The target was a response regulatory domain-containing protein from Herbaspirillum.

Target sequence: MVQSQQLPRILIIDADLDAIETARFALWRSHLSCRIEWFDDAELANASLLTQALCQLRDQPTLILLDPRNFRGTEGYELLRTLCVYPQLAQIPLVLFTASPISSDFAAEQDNRIWYAAKPARPADYMELVTRCVQQRLKQPEMH

Starting nanobody, numbered sequentially along the chain: EVQLVESGGGLVQAGGSLRLSCVASGIIPLFIAAAWYRQPPGNERDWVATIIGSNTDYADSVKGRFTVSRDNAKNTLYLQMNSLEPEDTATYYCWDDIIDIWGQGTLVTVSS

This is the structural model for those sequences.
């Protein structure tokens, strides 16, 4: 039987390898039907996403989890700019980890695309946050 | 290295207006979540205004007089200050919440 290999892509971009592993473990144990991919290099992530979108090599990620901090120089912020400015990438849903809690209700401040979150200090809380964000996105009925 | 640079401060008489600008050097986020703060002489830094996405919020003391805005094409954050009062005298700072950096500040002095 020929089936689409287009399971939802969840892309984790974070300079902190421990954070990446914690997020990957949370998603693995949740048994969610998704592909989990990651970068610990923002420049490589930027180039890969642009090339894939411009050359139509793959479907876009269903969700990106991005912490733009702690990459070398400005590379994390350059990636964030790319994700906000390039039309081919600007529609990808994004969880954006910020320096501090935003004063507005987390869900109420979404403009349908970007979720702002403070990254929890405790790994267990981070695992719960990641799982909720991905579960919420994967409840979209469109499968392709 | 990313830096935020405020401009537009100066001396103004009470009742006057000023517009502050905050421009980032280098390649930076588009002020997606950002704020203005001020530090009156001899006092602690106080929150003034916040912009998150398309939403804005203001401290009660400036509501109706101050407006925060963003120009995506120029990658600039603005604070329009109208009906200035001597109590608005302070060093004004912009802050980008995503990258957690502050500008150097611009002094606003409102004379009676």
């Amino acid at each position: 039987m020929v089936q689409s290999q287009q399971l939802p892509r969840i892309l984790i971009i974070d300079a902190d390898l421990d954070a990446i592993e914690t997020a990957r473990f949370a998603l693995w144990r949740s048994h969610l039907s998704c592909r989990i991919e990651w970068f610990d290099d923002a420049e490589l992530a930027n180039a890969s996403l642009l090339t894939q979108a411009l050359c139509q090599l793959r479907d876009q990620p269903t969700l990106i989890l991005l912490d733009p901090r702690n990459f070398r120089g400005t590379e994390g912020y350059e990636l964030l700019r790319t994700l906000c400015v390039y039309p081919q990438l600007a529609q990808i849903p994004l969880v954006l980890f910020t320096a501090s809690p935003i004063s507005s209700d987390f869900a109420a401040e979404q403009d349908n695309r970007i979720w702002y979150a403070a990254k929890p200090a405790r790994p267990a809380d981070y695992m719960e946050l990641v799982t909720r964000c991905v579960q919420q996105r994967l409840k979209q009925p469109e499968m392709h | 290295e990313v830096q935020l640079v405020e401009s537009g401060g100066g001396l103004v008489q009470a009742g006057g207006s000023l517009r502050l600008s905050c421009v980032a050097s280098g390649i930076i986020p588009l002020f997606i979540a950002a704020a203005w703060y001020r530090q009156p002489p001899g006092n602690e830094r106080d929150w003034v205004a916040t912009i998150i996405g398309s939403n804005t919020d203001y401290a009660d003391s400036v509501k109706g007089r101050f407006t925060v805005s963003r120009d995506n094409a120029k990658n600039t954050l603005y604070l329009q200050m109208n009906s200035l009062e001597p109590e608005d005298t302070a060093t004004y700072y912009c802050w980008d919440d995503i990258i957690d950096i502050w500008g150097q500040g611009t002094l606003v002095t409102v004379s009676s």

All structures and outcomes below are computational predictions, with no experiment to confirm them.

## Candidate 1: I27L

Variant I27L behaved as a weaker predicted binder than the starting design, our first reference. The replacement moved a side-chain branch in CDR1 without changing size. Neither design had a reliable placement on the target, so contacts could not explain the drop.

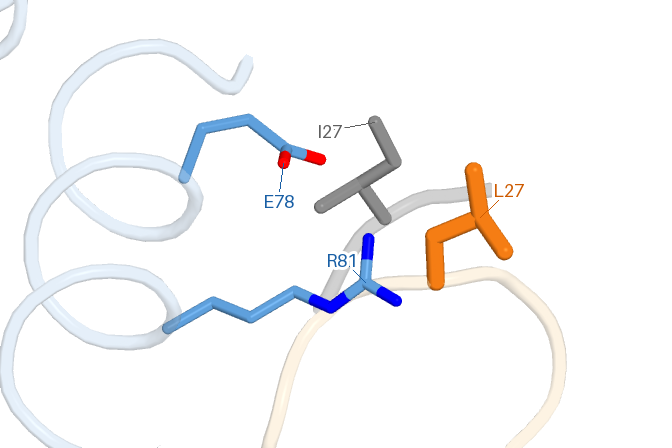
I27L with target E78 and R81; close-ups show old side chains in gray, new ones in orange and target residues in blue. These views use one predicted model apiece and draw its polar contacts as dashes; some don't hold up in repeat predictions, and the text doesn't count them.

## Candidate 2: N55S+D97I

N55S+D97I seemed to diminish predicted affinity. It shortened a polar side chain in CDR2 and exchanged a CDR3 acid for a branched hydrocarbon. The binding mode remained uncertain, and neither replacement was kept.

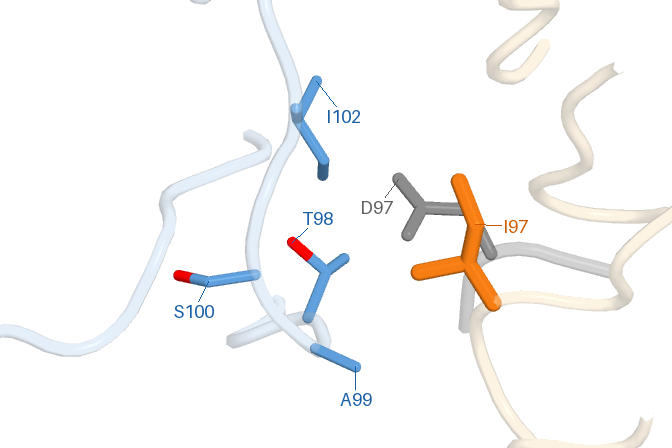
D97I with target T98, A99, S100 and I102.

## Candidate 3: L30R+I99N

Had the binder taken on L30R+I99N, the expected result would have been a loss of binding. Two hydrophobic side chains, in CDR1 and CDR3, became charged and polar respectively. With no dependable model of the complex, the cause stayed unknown.

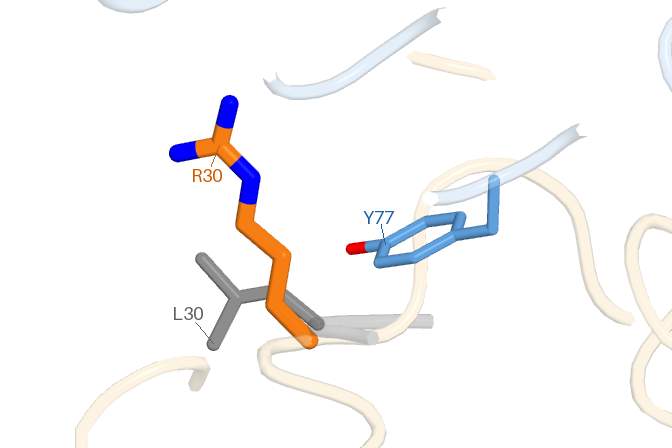
L30R with target Y77, the old binder overlaid on the new pose.

## Candidate 4: I32T+I98V

The I32T+I98V variant was predicted to lose affinity. Both replacements trimmed an isoleucine, one in CDR1 and one in CDR3, and the threonine added a hydroxyl. Again there were no trustworthy contacts to compare.

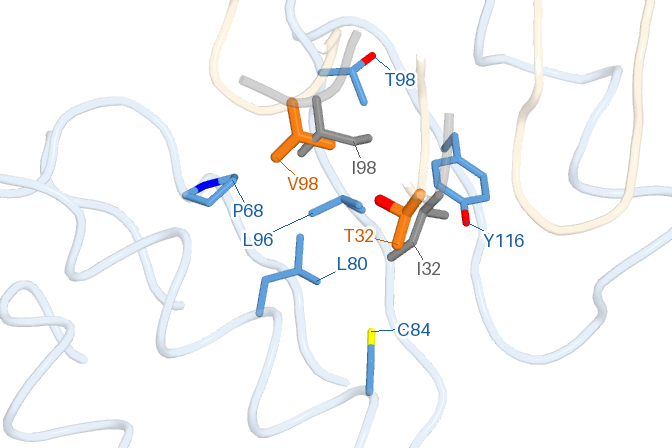
I32T+I98V with target P68, L80, C84, L96, T98 and Y116.

## Candidate 5: I27H+I52W

Modelled binding by the I27H+I52W variant trailed that of the reference. Putting aromatic rings into CDR1 and CDR2 left the position of the nanobody unresolved, and the starting design stayed in place.

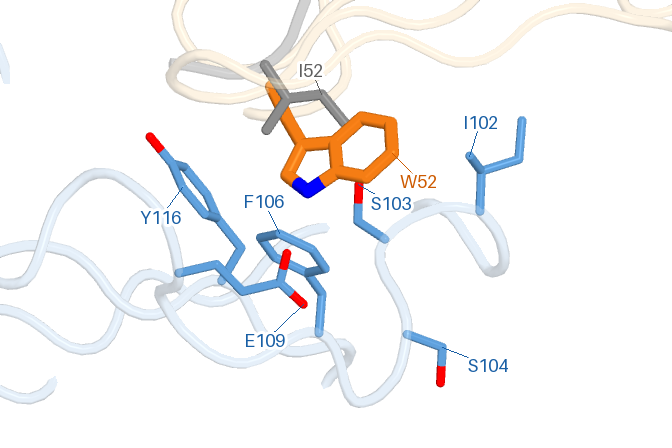
I52W with target I102, F106, E109 and Y116 among the residues drawn.

## Candidate 6: D57K+I99F

Variant D57K+I99F behaved as an improved binder in the prediction and became the reference. For the first time, the nanobody settled into a well-defined pose. In CDR2, K57 formed a salt bridge with target E109 and lay against target F106. In CDR3, F99 nestled among target P68, G76, Y77 and L80.

Both fits made chemical sense. Lysine offered a positive charge where aspartate would probably repel E109, and phenylalanine brought a broad nonpolar face to a largely hydrophobic patch. Because they arrived together, the credit could not be divided.

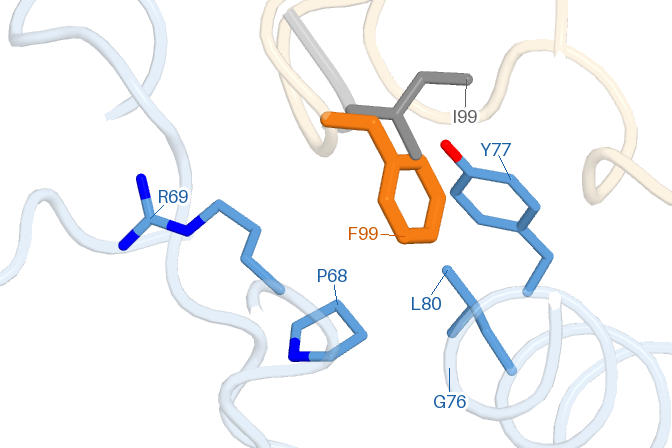
I99F with target P68, R69, G76, Y77 and L80.

## Candidate 7: F99Q

F99Q seemed to reduce computed affinity. The CDR3 ring that had rested on target P68, G76, Y77 and L80 gave way to a flexible amide, and the pose became uncertain again even with K57 present. This suggested that the ring helped anchor the complex, so F99 stayed.

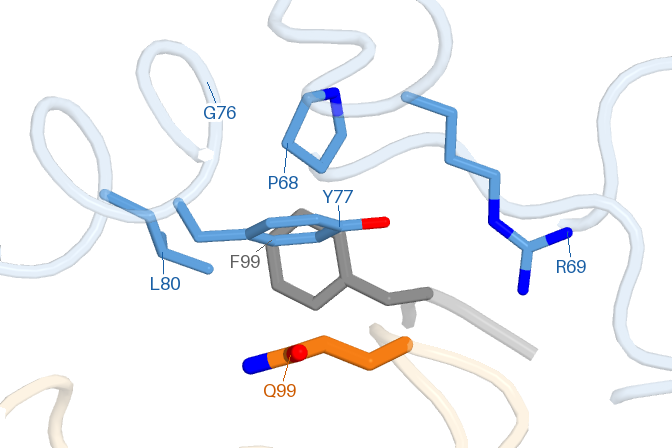
F99Q with target P68, R69, G76, Y77 and L80.

## Candidate 8: T50V

Adopting T50V would have left predicted binding about the same. In CDR2, T50 had touched target F106, whereas the similarly shaped valine touched target I102. Binder W95 also reached I102, and binder D97 gained a hydrogen bond to the backbone of target S103. These shifts brought no net benefit, and the reference kept its threonine.

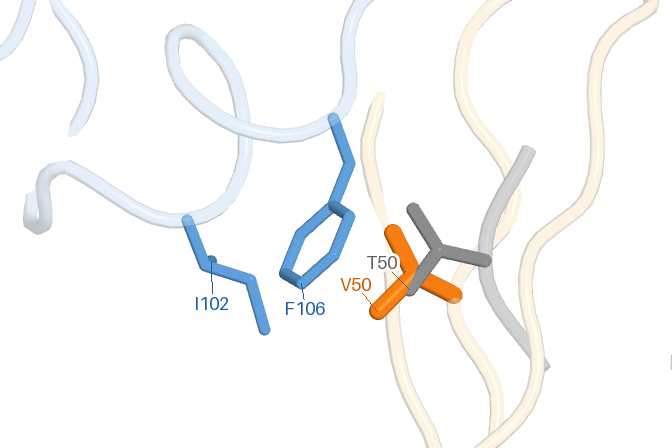
T50V with target I102 and F106.

## Candidate 9: W95Y+D97L

The W95Y+D97L variant was expected to gain affinity, and both CDR3 replacements were carried forward. Where W95 had simply leaned on target S100, Y95 hydrogen-bonded to it. L97 gave up the aspartate's side-chain hydrogen bonds to target A99, S100 and S103, but packed against S100 and extended its backbone pairing from A99 alone to both A99 and S100.

Binder I98 added a backbone hydrogen bond with target A99. Further away, binder L30 reached target R81, and binder I52 shifted from target S103 to I102. Closer backbone pairing, with no acid to strip of water, may have outweighed the lost bonds, though neither replacement was tested alone.

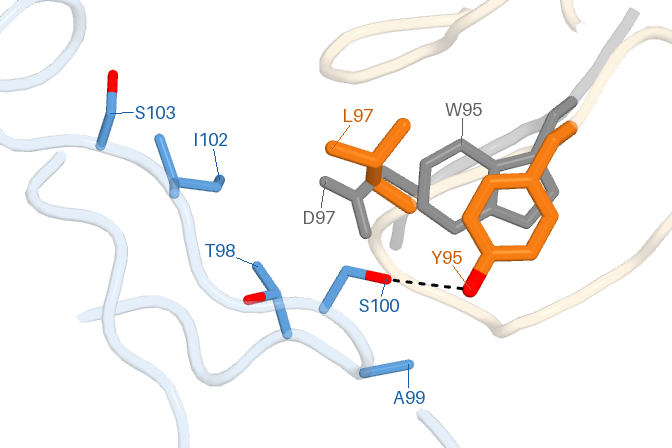
W95Y+D97L with target T98, A99, S100, I102 and S103.

## Candidate 10: I52N

Predicted binding by the I52N variant fell far behind that of the reference. I52, in CDR2, had sat among target I102, F106 and Y116. Asparagine kept Y116 and hydrogen-bonded to the backbone of F106, but no longer packed on I102 or F106. Binder N55 and K57 also lost F106, and binder L30 lost target C84.

New contacts from binder A33 to target Y116 and binder L97 to target T98 did not compensate. A hydrogen bond was apparently a poor trade for filling this hydrophobic cluster, and I52 stayed.

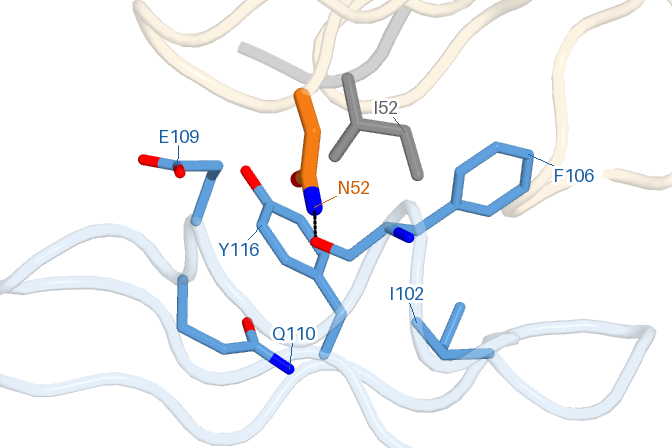
I52N with target I102, F106, E109, Q110 and Y116.

## Candidate 11: P29L+A34V

Variant P29L+A34V came out as a stronger predicted binder and took over as the reference. In CDR1, P29 had made no lasting contact, while L29 reached the ring of target Y77. Position 34 had no consistent target contact as either alanine or valine, and binder N55 lost a hydrogen bond to the backbone of target E109.

The extra packing on Y77 was a plausible explanation, but freeing the loop from proline or an indirect effect of V34 could also have contributed.

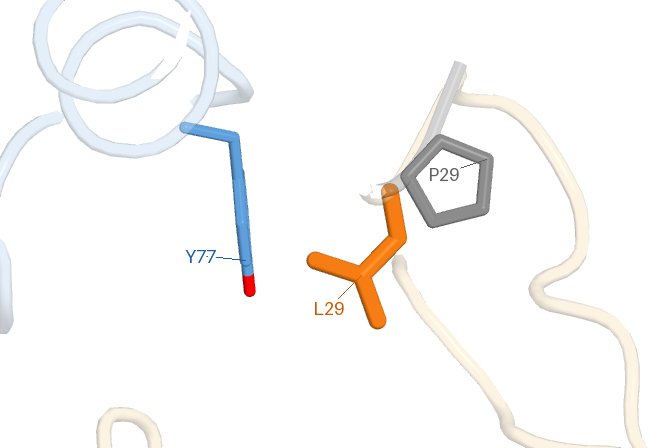
P29L with target Y77.

## Candidate 12: I32T+I52L

I32T+I52L seemed to leave modelled affinity roughly intact and was not adopted. In CDR1, T32 lost the isoleucine's contacts with target L80 and Y116. In CDR2, L52 held on to target F106 and Y116 but let go of I102.

Other contacts rearranged. Binder I28 and F31 took up target Y77, with I28 adding a hydrogen bond through its backbone, while binder V2 and L29 left Y77 and binder I27 left target T74. The gains may have offset the losses.

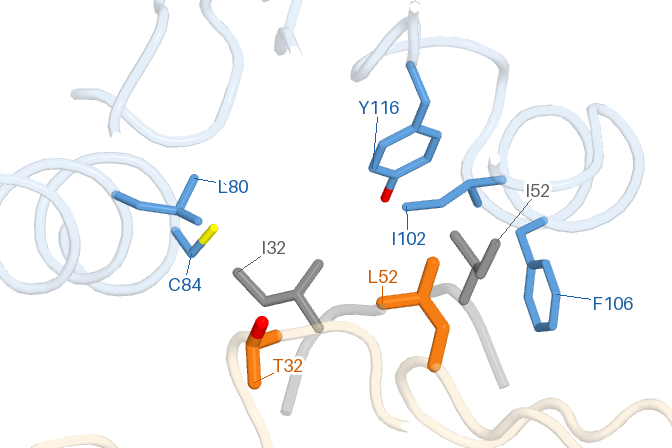
I32T+I52L with target L80, C84, I102, F106 and Y116.

## Candidate 13: I52T+Y95W

Taking on I52T+Y95W would have cost the binder some predicted affinity. The smaller, more polar T52 retained only target Y116, dropping I102 and F106, and binder N55 and K57 lost F106 too. In CDR3, W95 lacked the tyrosine's hydrogen bond to target S100, and binder L97 lost its backbone bond to that residue.

Binder A33 gained target Y116, but two parts of the interface had thinned. Either replacement could have been responsible, and both were discarded.

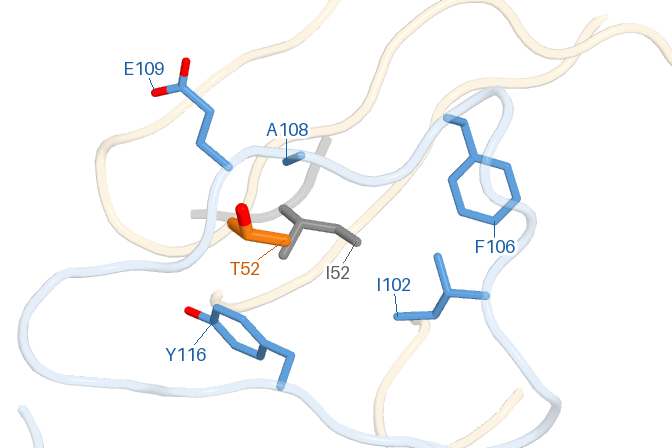
I52T with target I102, F106, A108, E109 and Y116.

## Candidate 14: I27V+F99V

The I27V+F99V variant was predicted to lose a great deal of affinity, so the reference stood. In CDR1, V27 kept target T74 but lost Y77. In CDR3, F99 had spanned target P68, R69, G76, Y77 and L80, of which valine reached only Y77.

The pair could not be separated, but the result agreed with F99Q and suggested that position 99 needed size as well as hydrophobicity.

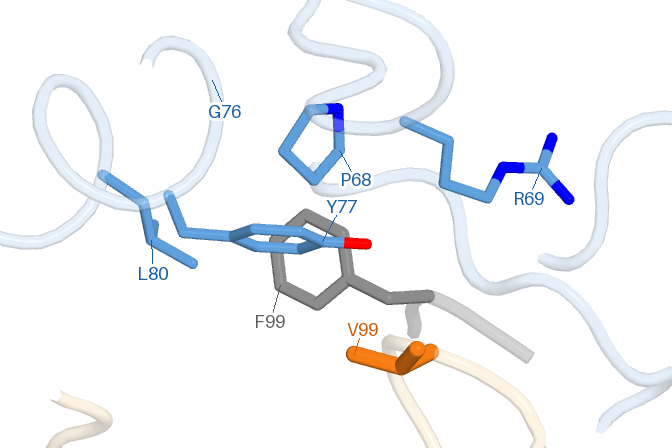
F99V with target P68, R69, G76, Y77 and L80.

## Candidate 15: I27F+L97W

Computed binding by the I27F+L97W variant fell short of the reference, and it was set aside. Both rings found extra partners: F27 added target E78 to T74 and Y77, and W97 touched target I102 as well as S100.

However, position 97 lost its backbone hydrogen bond with target S100, binder I98 lost its own with target A99, and binder I101 came away from target Y77. The added bulk may have disturbed a backbone pairing worth more than the new packing.

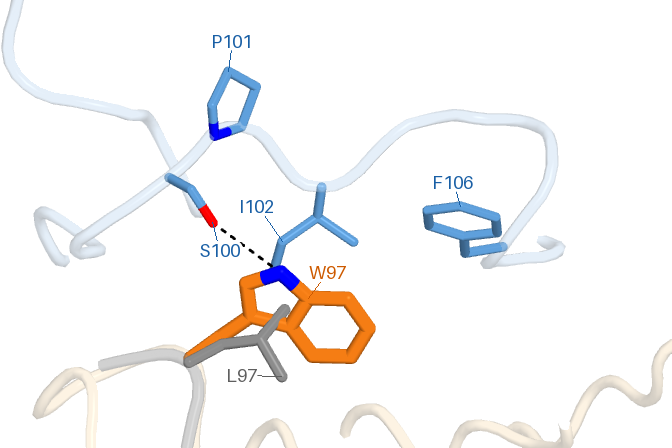
L97W with target S100, P101, I102 and F106.

## Candidate 16: I32L

Variant I32L behaved as a better binder in the model and became the reference. In CDR1, I32 had touched target L80 and Y116, whereas L32 touched only L80. Neighboring binder A33 picked up Y116, and binder F99 lost target G76.

The contacts did not readily explain the gain. Leucine's different branching may have let the loop sit more comfortably.

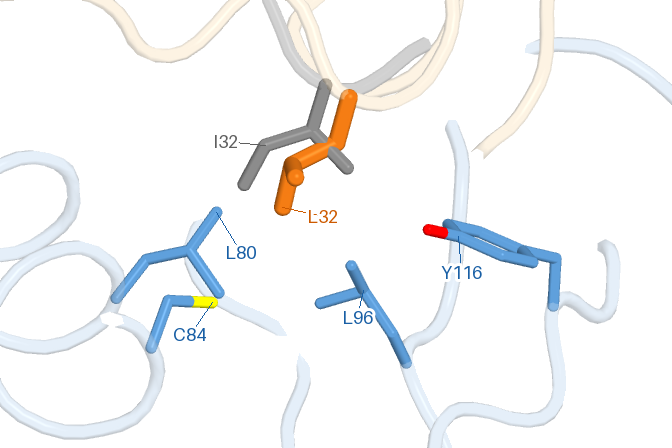
I32L with target L80, C84, L96 and Y116.

## Candidate 17: L97Y+D100I

L97Y+D100I seemed to cut predicted affinity sharply and was rejected. In CDR3, I100 rested on target A99 just as the aspartate had. Y97 kept its backbone bond with A99 but lost both the packing and the backbone bond with target S100. Binder Y95 also lost its hydrogen bond to S100, and binder I98 its backbone bond to A99.

As with tryptophan, a ring at position 97 coincided with frayed backbone pairing, although D100I may have shared the blame.

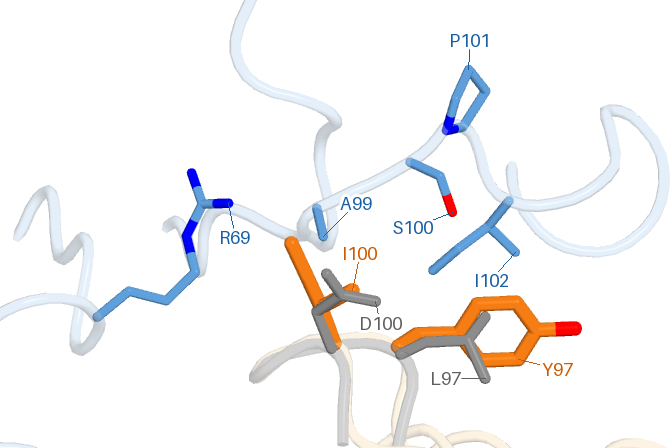
L97Y+D100I with target R69, A99, S100, P101 and I102.

## What this target wants

The best design was candidate 16, carrying P29L+I32L+A34V+D57K+W95Y+D97L+I99F. Its predicted binding was far better than that of the start, and its interface was modelled with confidence.

Final sequence: EVQLVESGGGLVQAGGSLRLSCVASGIILLFLAVAWYRQPPGNERDWVATIIGSNTKYADSVKGRFTVSRDNAKNTLYLQMNSLEPEDTATYYCYDLIFDIWGQGTLVTVSS

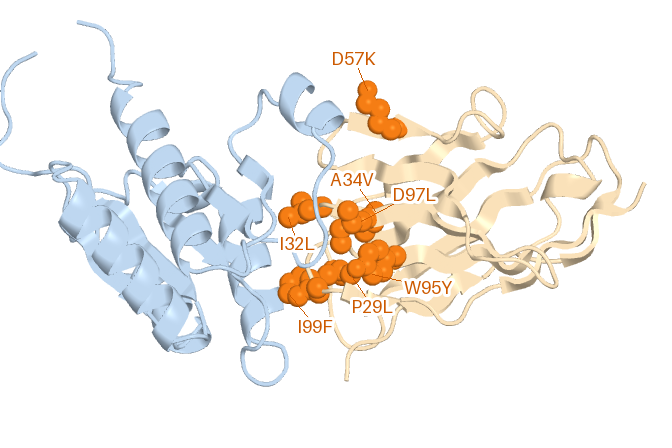
The final complex, with the target in pale blue, the binder in pale orange and side chains that differ from the start as orange spheres.

In CDR3, the predictions favored a large aromatic side chain at position 99, with phenylalanine covering target P68, Y77 and L80. They also favored backbone pairing of binder L97 and I98 with the target's A99–S100 loop, alongside a hydrogen bond from binder Y95 to S100. Leucine at 97 accommodated this arrangement, though hydrophobicity alone was no guarantee, since isoleucine there had not helped the starting design when paired with N55S.

In CDR2, they favored a medium-sized aliphatic residue at 52 against target I102, F106 and Y116, and lysine at 57 opposite target E109. Position 50 accepted threonine or valine. In CDR1, they favored aliphatic side chains along the target's helical surface: I27 and L29 on Y77, L30 on R81, C84 and V85, and L32 on L80. No candidate that replaced I27 improved on its reference.

The predictions argued against small or polar residues at binder positions 52 and 99, and against bulky rings at 97, though much of that evidence came from paired replacements. An added contact tended not to pay when it came at the expense of hydrophobic packing or backbone pairing.